Reading a nanobody interface on a bacterial ferredoxin, swap by swap

The surface this nanobody covers is formed by two strands with a short turn between them, a neighbouring loop, and a few residues near the end of the chain. It mixes hydrophobic side chains with acidic ones and exposed backbone, and it belongs to the ferredoxin subunit of a bacterial non-heme iron oxygenase. All the structures and binding outcomes described here come from computation, and none has been measured.

Target: MANFVKVATHGELKPGEGKSLLVENVPIALFYVGDKYYAIEDTCCHRGGPLGEGSVDGLSVACPWHGWEFDLVTGECRTNPGARQRTYEVKVEGNDILVGLE

Starting nanobody: DVQLVESGGGSVQAGGSLRLSCAASGRILDKYISAWFRQAPGKEREFVVAILQSRGLTSYADSVKGRFTISVDNAKDTVYLQMNSLKPEDTAVYYCAARGLYGPGIRSWQYWGLGTQVTVSS

Structure prediction before any mutation:
Amino acid sequence: MANFVKVATHGELKPGEGKSLLVENVPIALFYVGDKYYAIEDTCCHRGGPLGEGSVDGLSVACPWHGWEFDLVTGECRTNPGARQRTYEVKVEGNDILVGLE
Amino acid sequence: DVQLVESGGGSVQAGGSLRLSCAASGRILDKYISAWFRQAPGKEREFVVAILQSRGLTSYADSVKGRFTISVDNAKDTVYLQMNSLKPEDTAVYYCAARGLYGPGIRSWQYWGLGTQVTVSS
């Protein structure tokens, strides 16, 4: 069961925007796309680049360091099949954006 | 191995300020998430603040937000905690902690200091 923690307030991200956050000791990349929020591990599995600062295109983000592309829904890497970024469940409660941590 | 040694604890009146230091050995702190925890007598250890300096990210417990500030001096391998507007309920042993970015699990901390006492009198 995930333990949900508030990470942001609705309105802090513009549509199509992502942001790197530190939630306790977990670097998380939060994205707002298509009126939904997505959360993935911020540390790119390739070389550790900050995915929340990456370029967003639809439901995909490209790491700013070496351009590895990840699906925001599944965490799957398009650039290197078999690589996967950890994803986190997101809840919206009123104006609060919450992320489920283990 | 990273070794963490806290200093700067002491006694202060309510409303006062203290600055804690955490000296790290053998590692560059910008590769780690660094944090402060505290434990008052008879209570569980609680999270105070964390920093990932290389990405400019911080996370503060609500009880200290606006009063405490964490920072890192990479040249000295030292983490600081500036504590302003101190209250009696801030009285605790303060611990420095660190973990690597690819550490064993969420909410796991690999390295801990031995702690430094902070006492705030009314």

Residues are numbered sequentially along each chain, not by an antibody scheme. Swaps are always in the nanobody, and each candidate is built from and compared with the running best, initially the starting design.

The first candidate, P104F in CDR3, leaves predicted binding about the same. Neither the proline nor the phenylalanine keeps a steady contact with the target, so the larger ring apparently has nothing to bury itself against. Elsewhere, binder Ile106 loses touch with target Tyr88. The starting design stays.

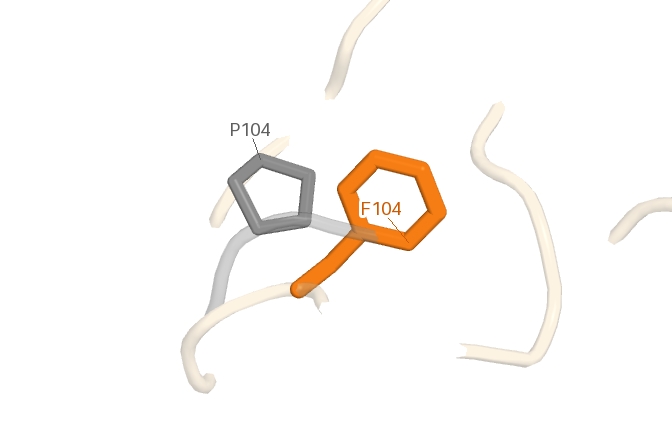
P104F with no target residue near enough to draw, in the close-up colours of gray for the old side chain, orange for the new and blue for the target. Here and below, any dashes link polar atoms that lie close in one sampled model; the description keeps to bonds found in a majority of the models.

With L57Q/S59L in CDR2, predicted binding is much weaker. Binder Leu57 lies along target Ser20, Leu21 and Leu22, while binder Ser59 touches Leu22 and hydrogen bonds to the backbone of target Glu24. The pair puts a polar amide on a largely hydrophobic patch and removes a hydroxyl. Either could hurt, and the candidate cannot be placed reliably on the target.

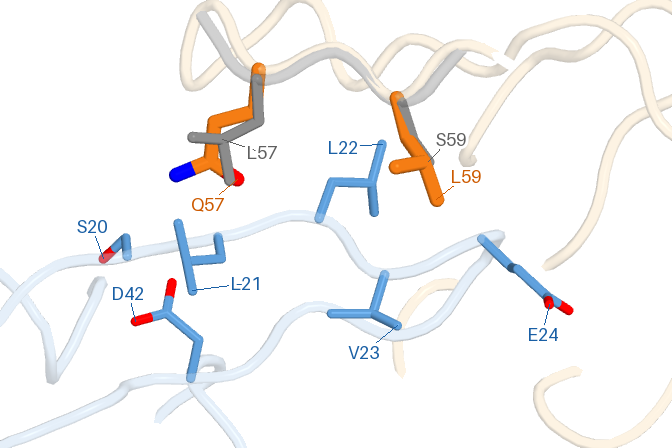
L57Q/S59L overlaid on the earlier pose, beside target Ser20 through Glu24 and Asp42.

A50Y/G105A also makes predicted binding much weaker. Ala50 in CDR2 only grazes target Leu22 and Glu24, and Gly105 in CDR3 has no lasting contact. No dependable complex emerges. A light contact need not mean spare room: tyrosine may crowd the target, or alanine may restrict a bend that glycine allows.

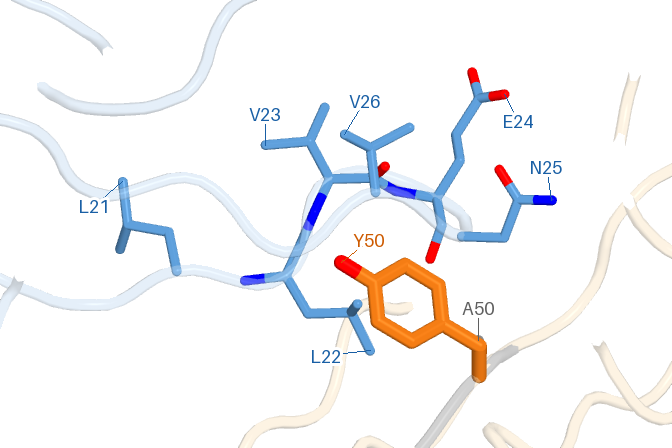
A50Y overlaid on the earlier pose, with target Leu21 through Val26.

Next comes L101R in CDR3, and predicted binding is far weaker. The leucine merely brushes target Pro27, and with arginine the binding position becomes uncertain. So faint an original contact does not explain the size of the loss.

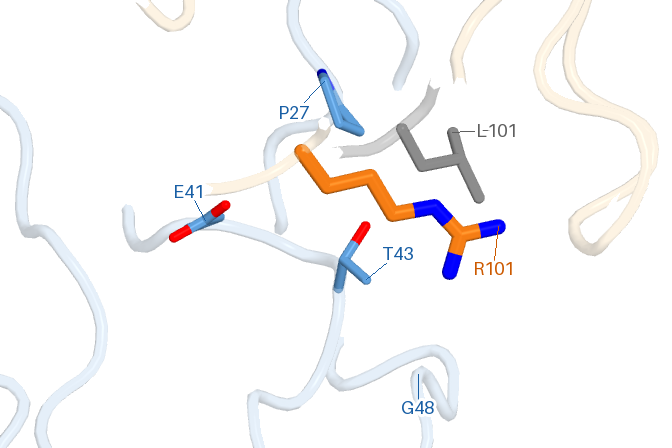
L101R with target Pro27, Glu41, Thr43 and Gly48.

For L52V/S59D in CDR2, predicted binding is again much weaker, with no trustworthy placement. Binder Leu52 rests on target Pro27, which a shorter valine may not reach. Aspartate at 59 would bring a negative charge close to target Glu24. Both are plausible costs, and the pair cannot separate them.

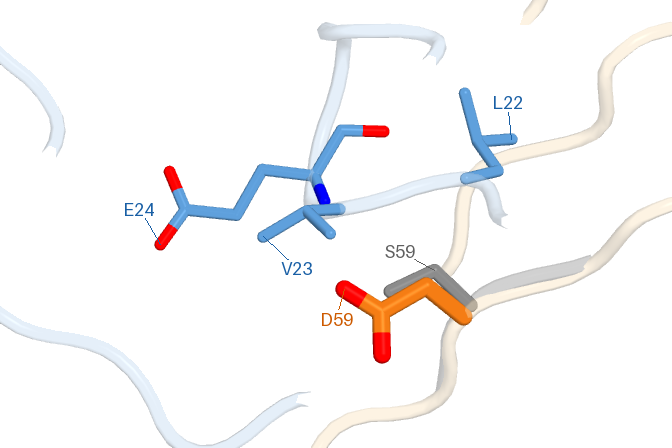
S59D overlaid on the earlier pose, near target Leu22, Val23 and Glu24.

L52F/L57Y replaces two CDR2 leucines with aromatic residues, and predicted binding is far weaker. The leucines fit against target Pro27 and the strand from Ser20 to Leu22, whereas the candidate finds no convincing fit. Broad, rigid rings may suit this surface poorly even though they keep much of the hydrophobic character.

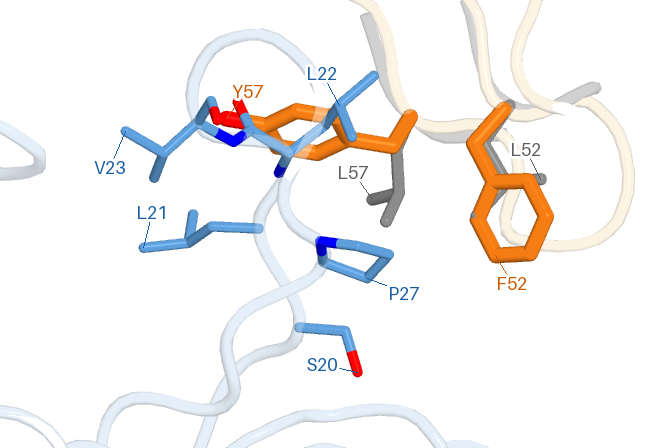
L52F/L57Y overlaid on the earlier pose, with target Ser20 through Val23 and Pro27.

R99Q/G105Q, both in CDR3, gives stronger predicted binding. Gln99 still touches target Asn25 but gives up the arginine's hydrogen bond to its backbone. Gln105 bonds to Asn25 through its own backbone, which the glycine did not do. Binder Ile106 also reaches target Leu101, while binder Ser59 loses its bond to Glu24. The loop seems to settle differently around the target's turn, though neither swap can be credited alone. This becomes the running best.

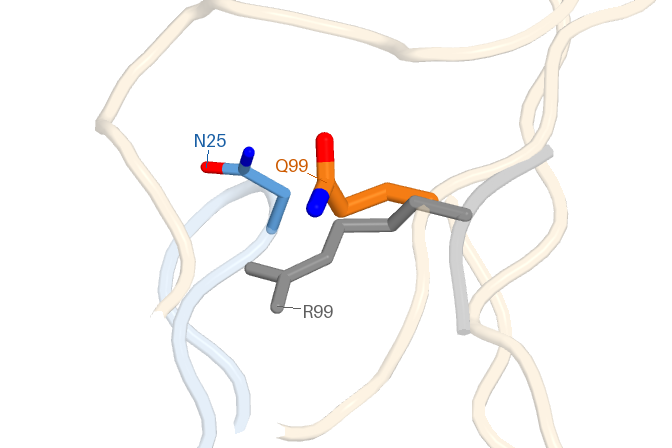
R99Q beside target Asn25.

Under I33E/R55F, predicted binding is much weaker and the complex is poorly defined. Ile33 in CDR1 sits against target Leu22, Asn25 and Pro27, a mostly nonpolar setting for a glutamate. Arg55 in CDR2 forms a salt bridge with target Asp42 and a hydrogen bond to Thr43, and a phenylalanine side chain can make neither.

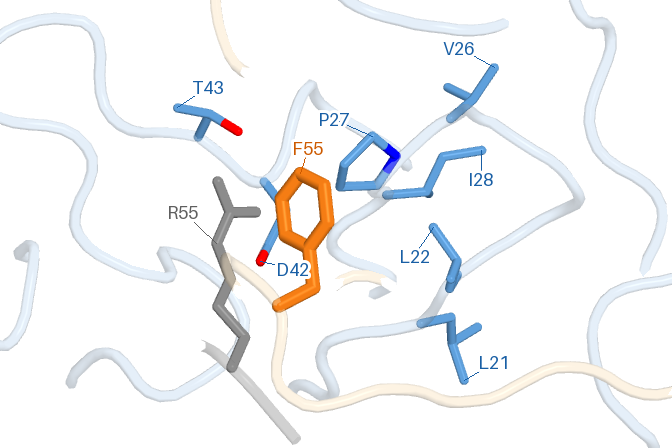
R55F overlaid on the earlier pose, with target residues including Pro27, Asp42 and Thr43.

P104F returns, now alongside the two glutamines, and predicted binding is stronger. Here Pro104 just skims target Asn25, while Phe104 lies against Asn25, Val26 and Pro27. The same swap made no steady contact in the starting design, so the glutamine pair has probably brought this position within reach of a surface that suits a hydrophobic ring. Phe104 joins the running best.

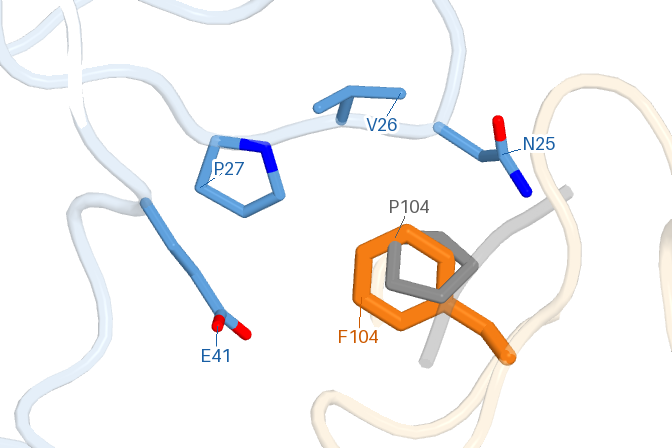
P104F with target Asn25, Val26, Pro27 and Glu41.

R55F on its own makes predicted binding weaker. The ring finds target Pro50 and Trp65, but the arginine's salt bridge to Asp42 and its hydrogen bonds to Thr43 and the Gly48 backbone are gone. New hydrophobic contact evidently fails to repay the loss of well-matched polar partners, and Arg55 stays.

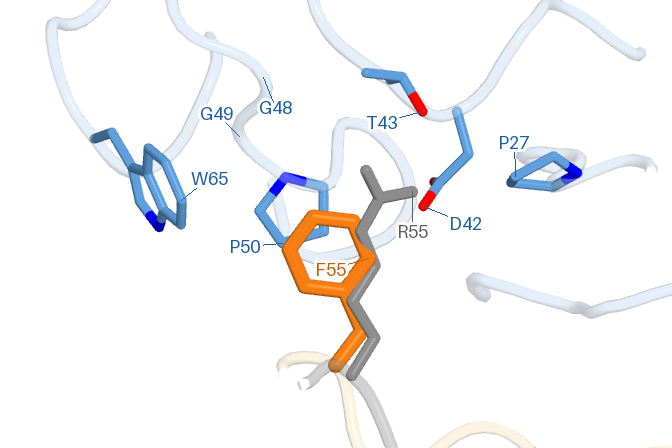
R55F among target residues including Asp42, Thr43, Gly48, Pro50 and Trp65.

When L101R is tried on this running best, predicted binding is weaker. The leucine lightly touches target Pro27, Glu41 and Thr43, and the arginine makes only glancing contact with Thr43 and Gly48. Its neighbours shift too. Binder Tyr102 loses Thr43 and its hydrogen bond to the Gly48 backbone, and binder Arg55 trades close contact with Thr43 for Pro50. The arginine appears to disturb existing contacts without securing a firm one of its own.

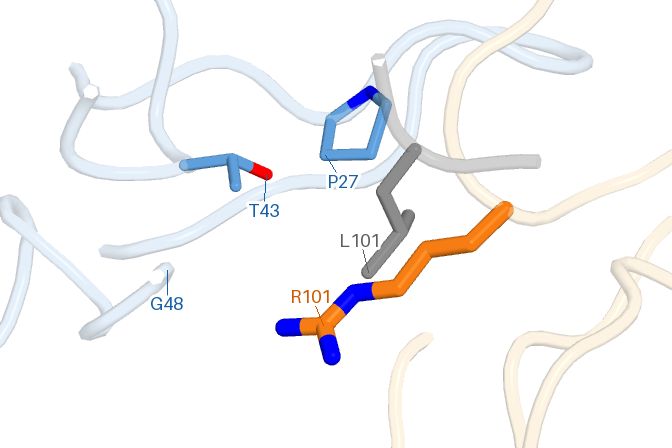
L101R near target Pro27, Thr43 and Gly48.

A50V/L52V in CDR2 leaves predicted binding far weaker, without a reliable docking position. Valine adds bulk where the alanine is already close to target Leu22 and Glu24, and shortens the side chain that meets target Pro27. These modest changes may spoil a close fit, but which matters more is unresolved.

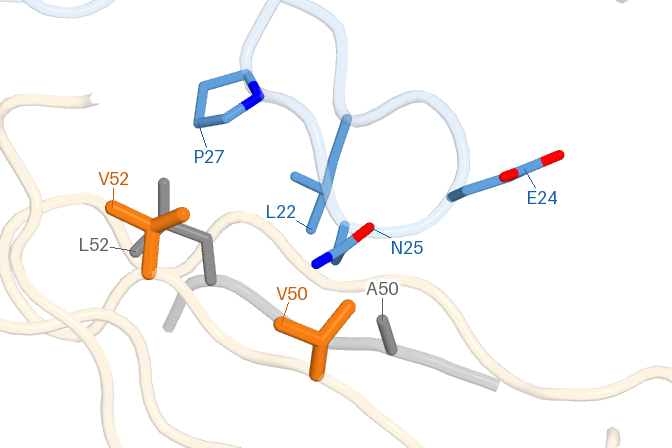
A50V/L52V with target Leu22, Glu24, Asn25 and Pro27.

With S59L alone, predicted binding is much weaker and the nanobody has no settled place on the target. In this running best, Ser59 touches target Leu22 but lacks its hydrogen bond to Glu24, so losing that bond cannot be the whole story. More likely the space is too tight for leucine, which would also fit the earlier pairs that enlarge this position.

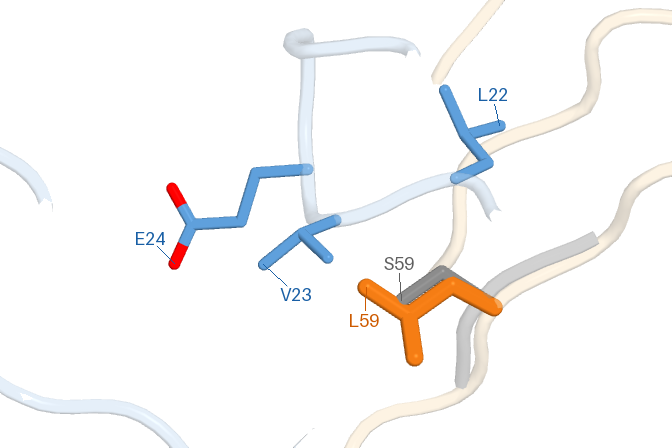
S59L overlaid on the earlier pose, next to target Leu22, Val23 and Glu24.

L101R/W109M in CDR3 makes predicted binding stronger. Arg101 now rests on target Thr43 and hydrogen bonds to the backbone of target Arg47. Met109 keeps the tryptophan's contact with target Asn25 but not with Glu24. Binder Arg55 gains Pro50 and a salt bridge to Glu53, and binder Ser59 regains its bond to Glu24. In exchange, binder Ile33 leaves Leu22 and Asn25, and binder Leu52 leaves Pro27.

Because L101R alone weakens predicted binding in the same background, W109M makes the difference. The slimmer, flexible methionine may let the nanobody shift so that the arginine finds a partner, although W109M is never tested by itself. Both swaps enter the running best.

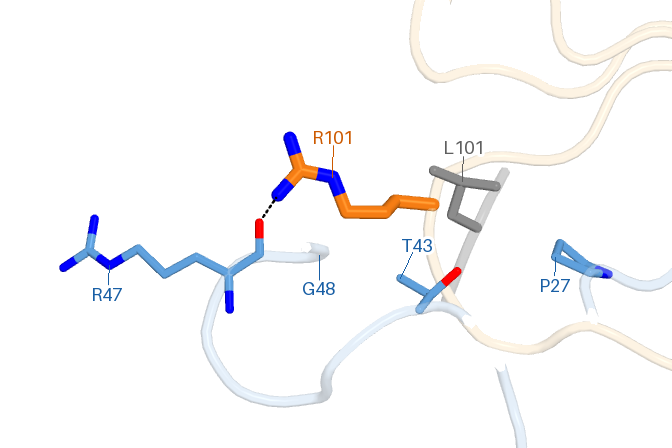
L101R with target Pro27, Thr43, Arg47 and Gly48.

For Q99R/Y102L in CDR3, predicted binding is much weaker. Gln99 has no steady target contact by now, and arginine restores the hydrogen bond to the Asn25 backbone. Leu102 still touches target Thr43 but lacks the tyrosine's bond to Gly48. Binder Arg101 also loses Thr43 and Arg47, and binder Phe104 comes off Pro27. A few new contacts elsewhere, such as binder Ile106 with target Arg86, apparently do not compensate.

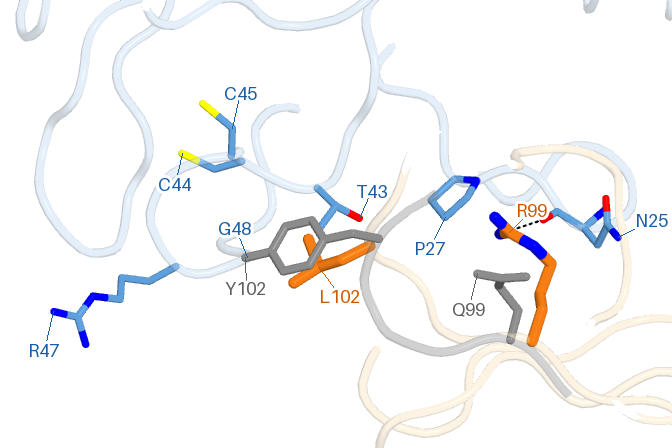
Q99R/Y102L with target residues including Asn25, Pro27, Thr43, Arg47 and Gly48.

R55F/Q105G yields far weaker predicted binding and no credible bound arrangement. Phenylalanine cannot replace the salt bridges from Arg55 to target Asp42 and Glu53. Glycine still has the backbone atoms with which Gln105 bonds to target Asn25, but its flexibility may leave them out of position.

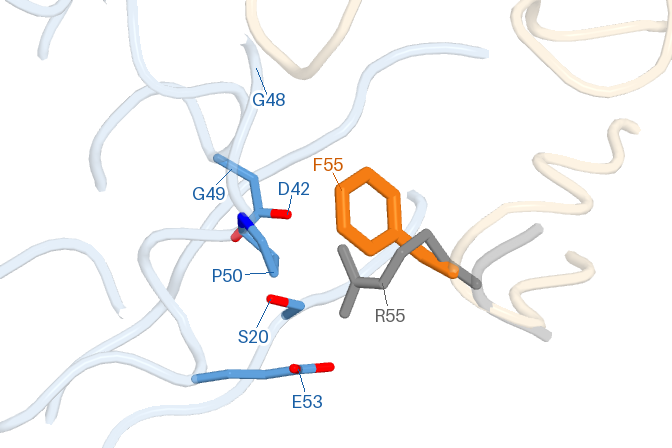
R55F overlaid on the earlier pose, with target residues including Asp42, Pro50 and Glu53.

Predicted binding with I28T/R55F is likewise much weaker, and the placement is uncertain. Ile28 in CDR1 makes no steady target contact, so suspicion falls on removing the positive charge near target Asp42 and Glu53. An indirect effect of threonine on the shape of CDR1 remains possible.

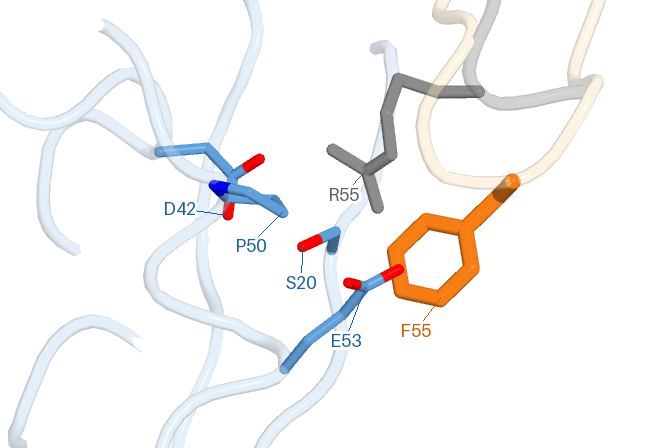
R55F with target Ser20, Asp42, Pro50 and Glu53.

With Q99R/S108N in CDR3, predicted binding is far weaker. Arg99 again bonds to the backbone of target Asn25, but the backbone hydrogen bonds to Asn25 from binder positions 105 and 108 disappear, and Asn108 has no lasting contact. Binder Arg101 loses target Thr43, and binder Ile106 loses Glu24. Since side-chain swaps have broken backbone bonds, a change in loop shape is a likely cause, with either swap possibly responsible.

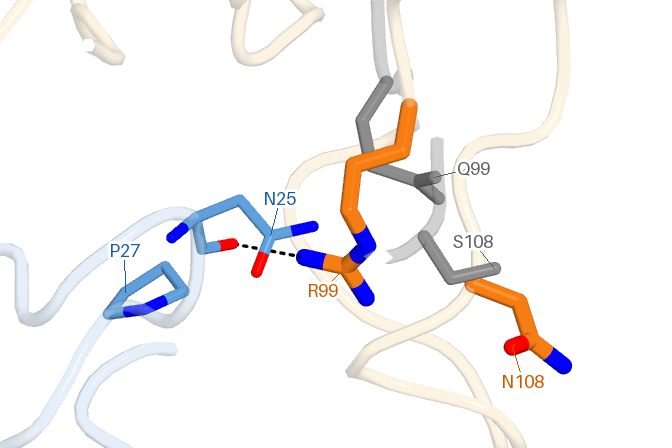
Q99R/S108N near target Asn25 and Pro27.

The best design overall carries R99Q/L101R/P104F/G105Q/W109M, all in CDR3. Its predicted binding is much stronger than that of the starting design, and its interface is modelled with confidence.

Final nanobody: DVQLVESGGGSVQAGGSLRLSCAASGRILDKYISAWFRQAPGKEREFVVAILQSRGLTSYADSVKGRFTISVDNAKDTVYLQMNSLKPEDTAVYYCAAQGRYGFQIRSMQYWGLGTQVTVSS

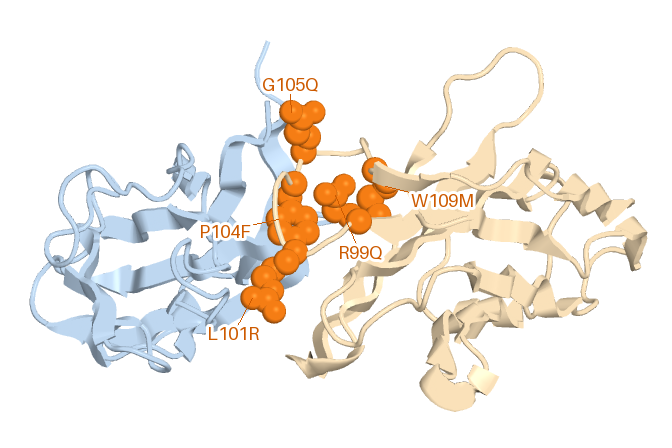
The whole final complex, with the target pale blue, the binder pale orange and the side chains that differ from the start as orange spheres.

The predictions favor a binder whose CDR3 wraps the target's turn at Glu24 and Asn25. The backbone at binder positions 105, 107 and 108 bonds to Asn25, and Arg107 pairs with Glu24. Hydrophobic side chains surround these bonds: binder Phe104 on target Val26 and Pro27, Ile106 on Val26 and Leu101, Ile33 on Pro27, and framework Phe47 against Glu24. Along the target strand at Ser20 and Leu22, the favored arrangement is leucine at binder position 57 and a small serine at 59.

On the neighbouring target loop, the predictions favor a positive charge at binder position 55 for Asp42 and nearby Glu53, and hydrogen bonding from binder Arg101 and Tyr102 to the backbone of Arg47 and Gly48. Context matters: Phe104 helps only after the glutamines at 99 and 105 are in place, and Arg101 helps only alongside Met109.

The clearest swaps to avoid are phenylalanine at binder position 55 and leucine at 59. Changing Ile33, Ala50, Leu52, Leu57, Tyr102 or Ser108, or restoring arginine at 99, also goes with much weaker predicted binding, but these changes are seen only in pairs, so the case against each one is less certain.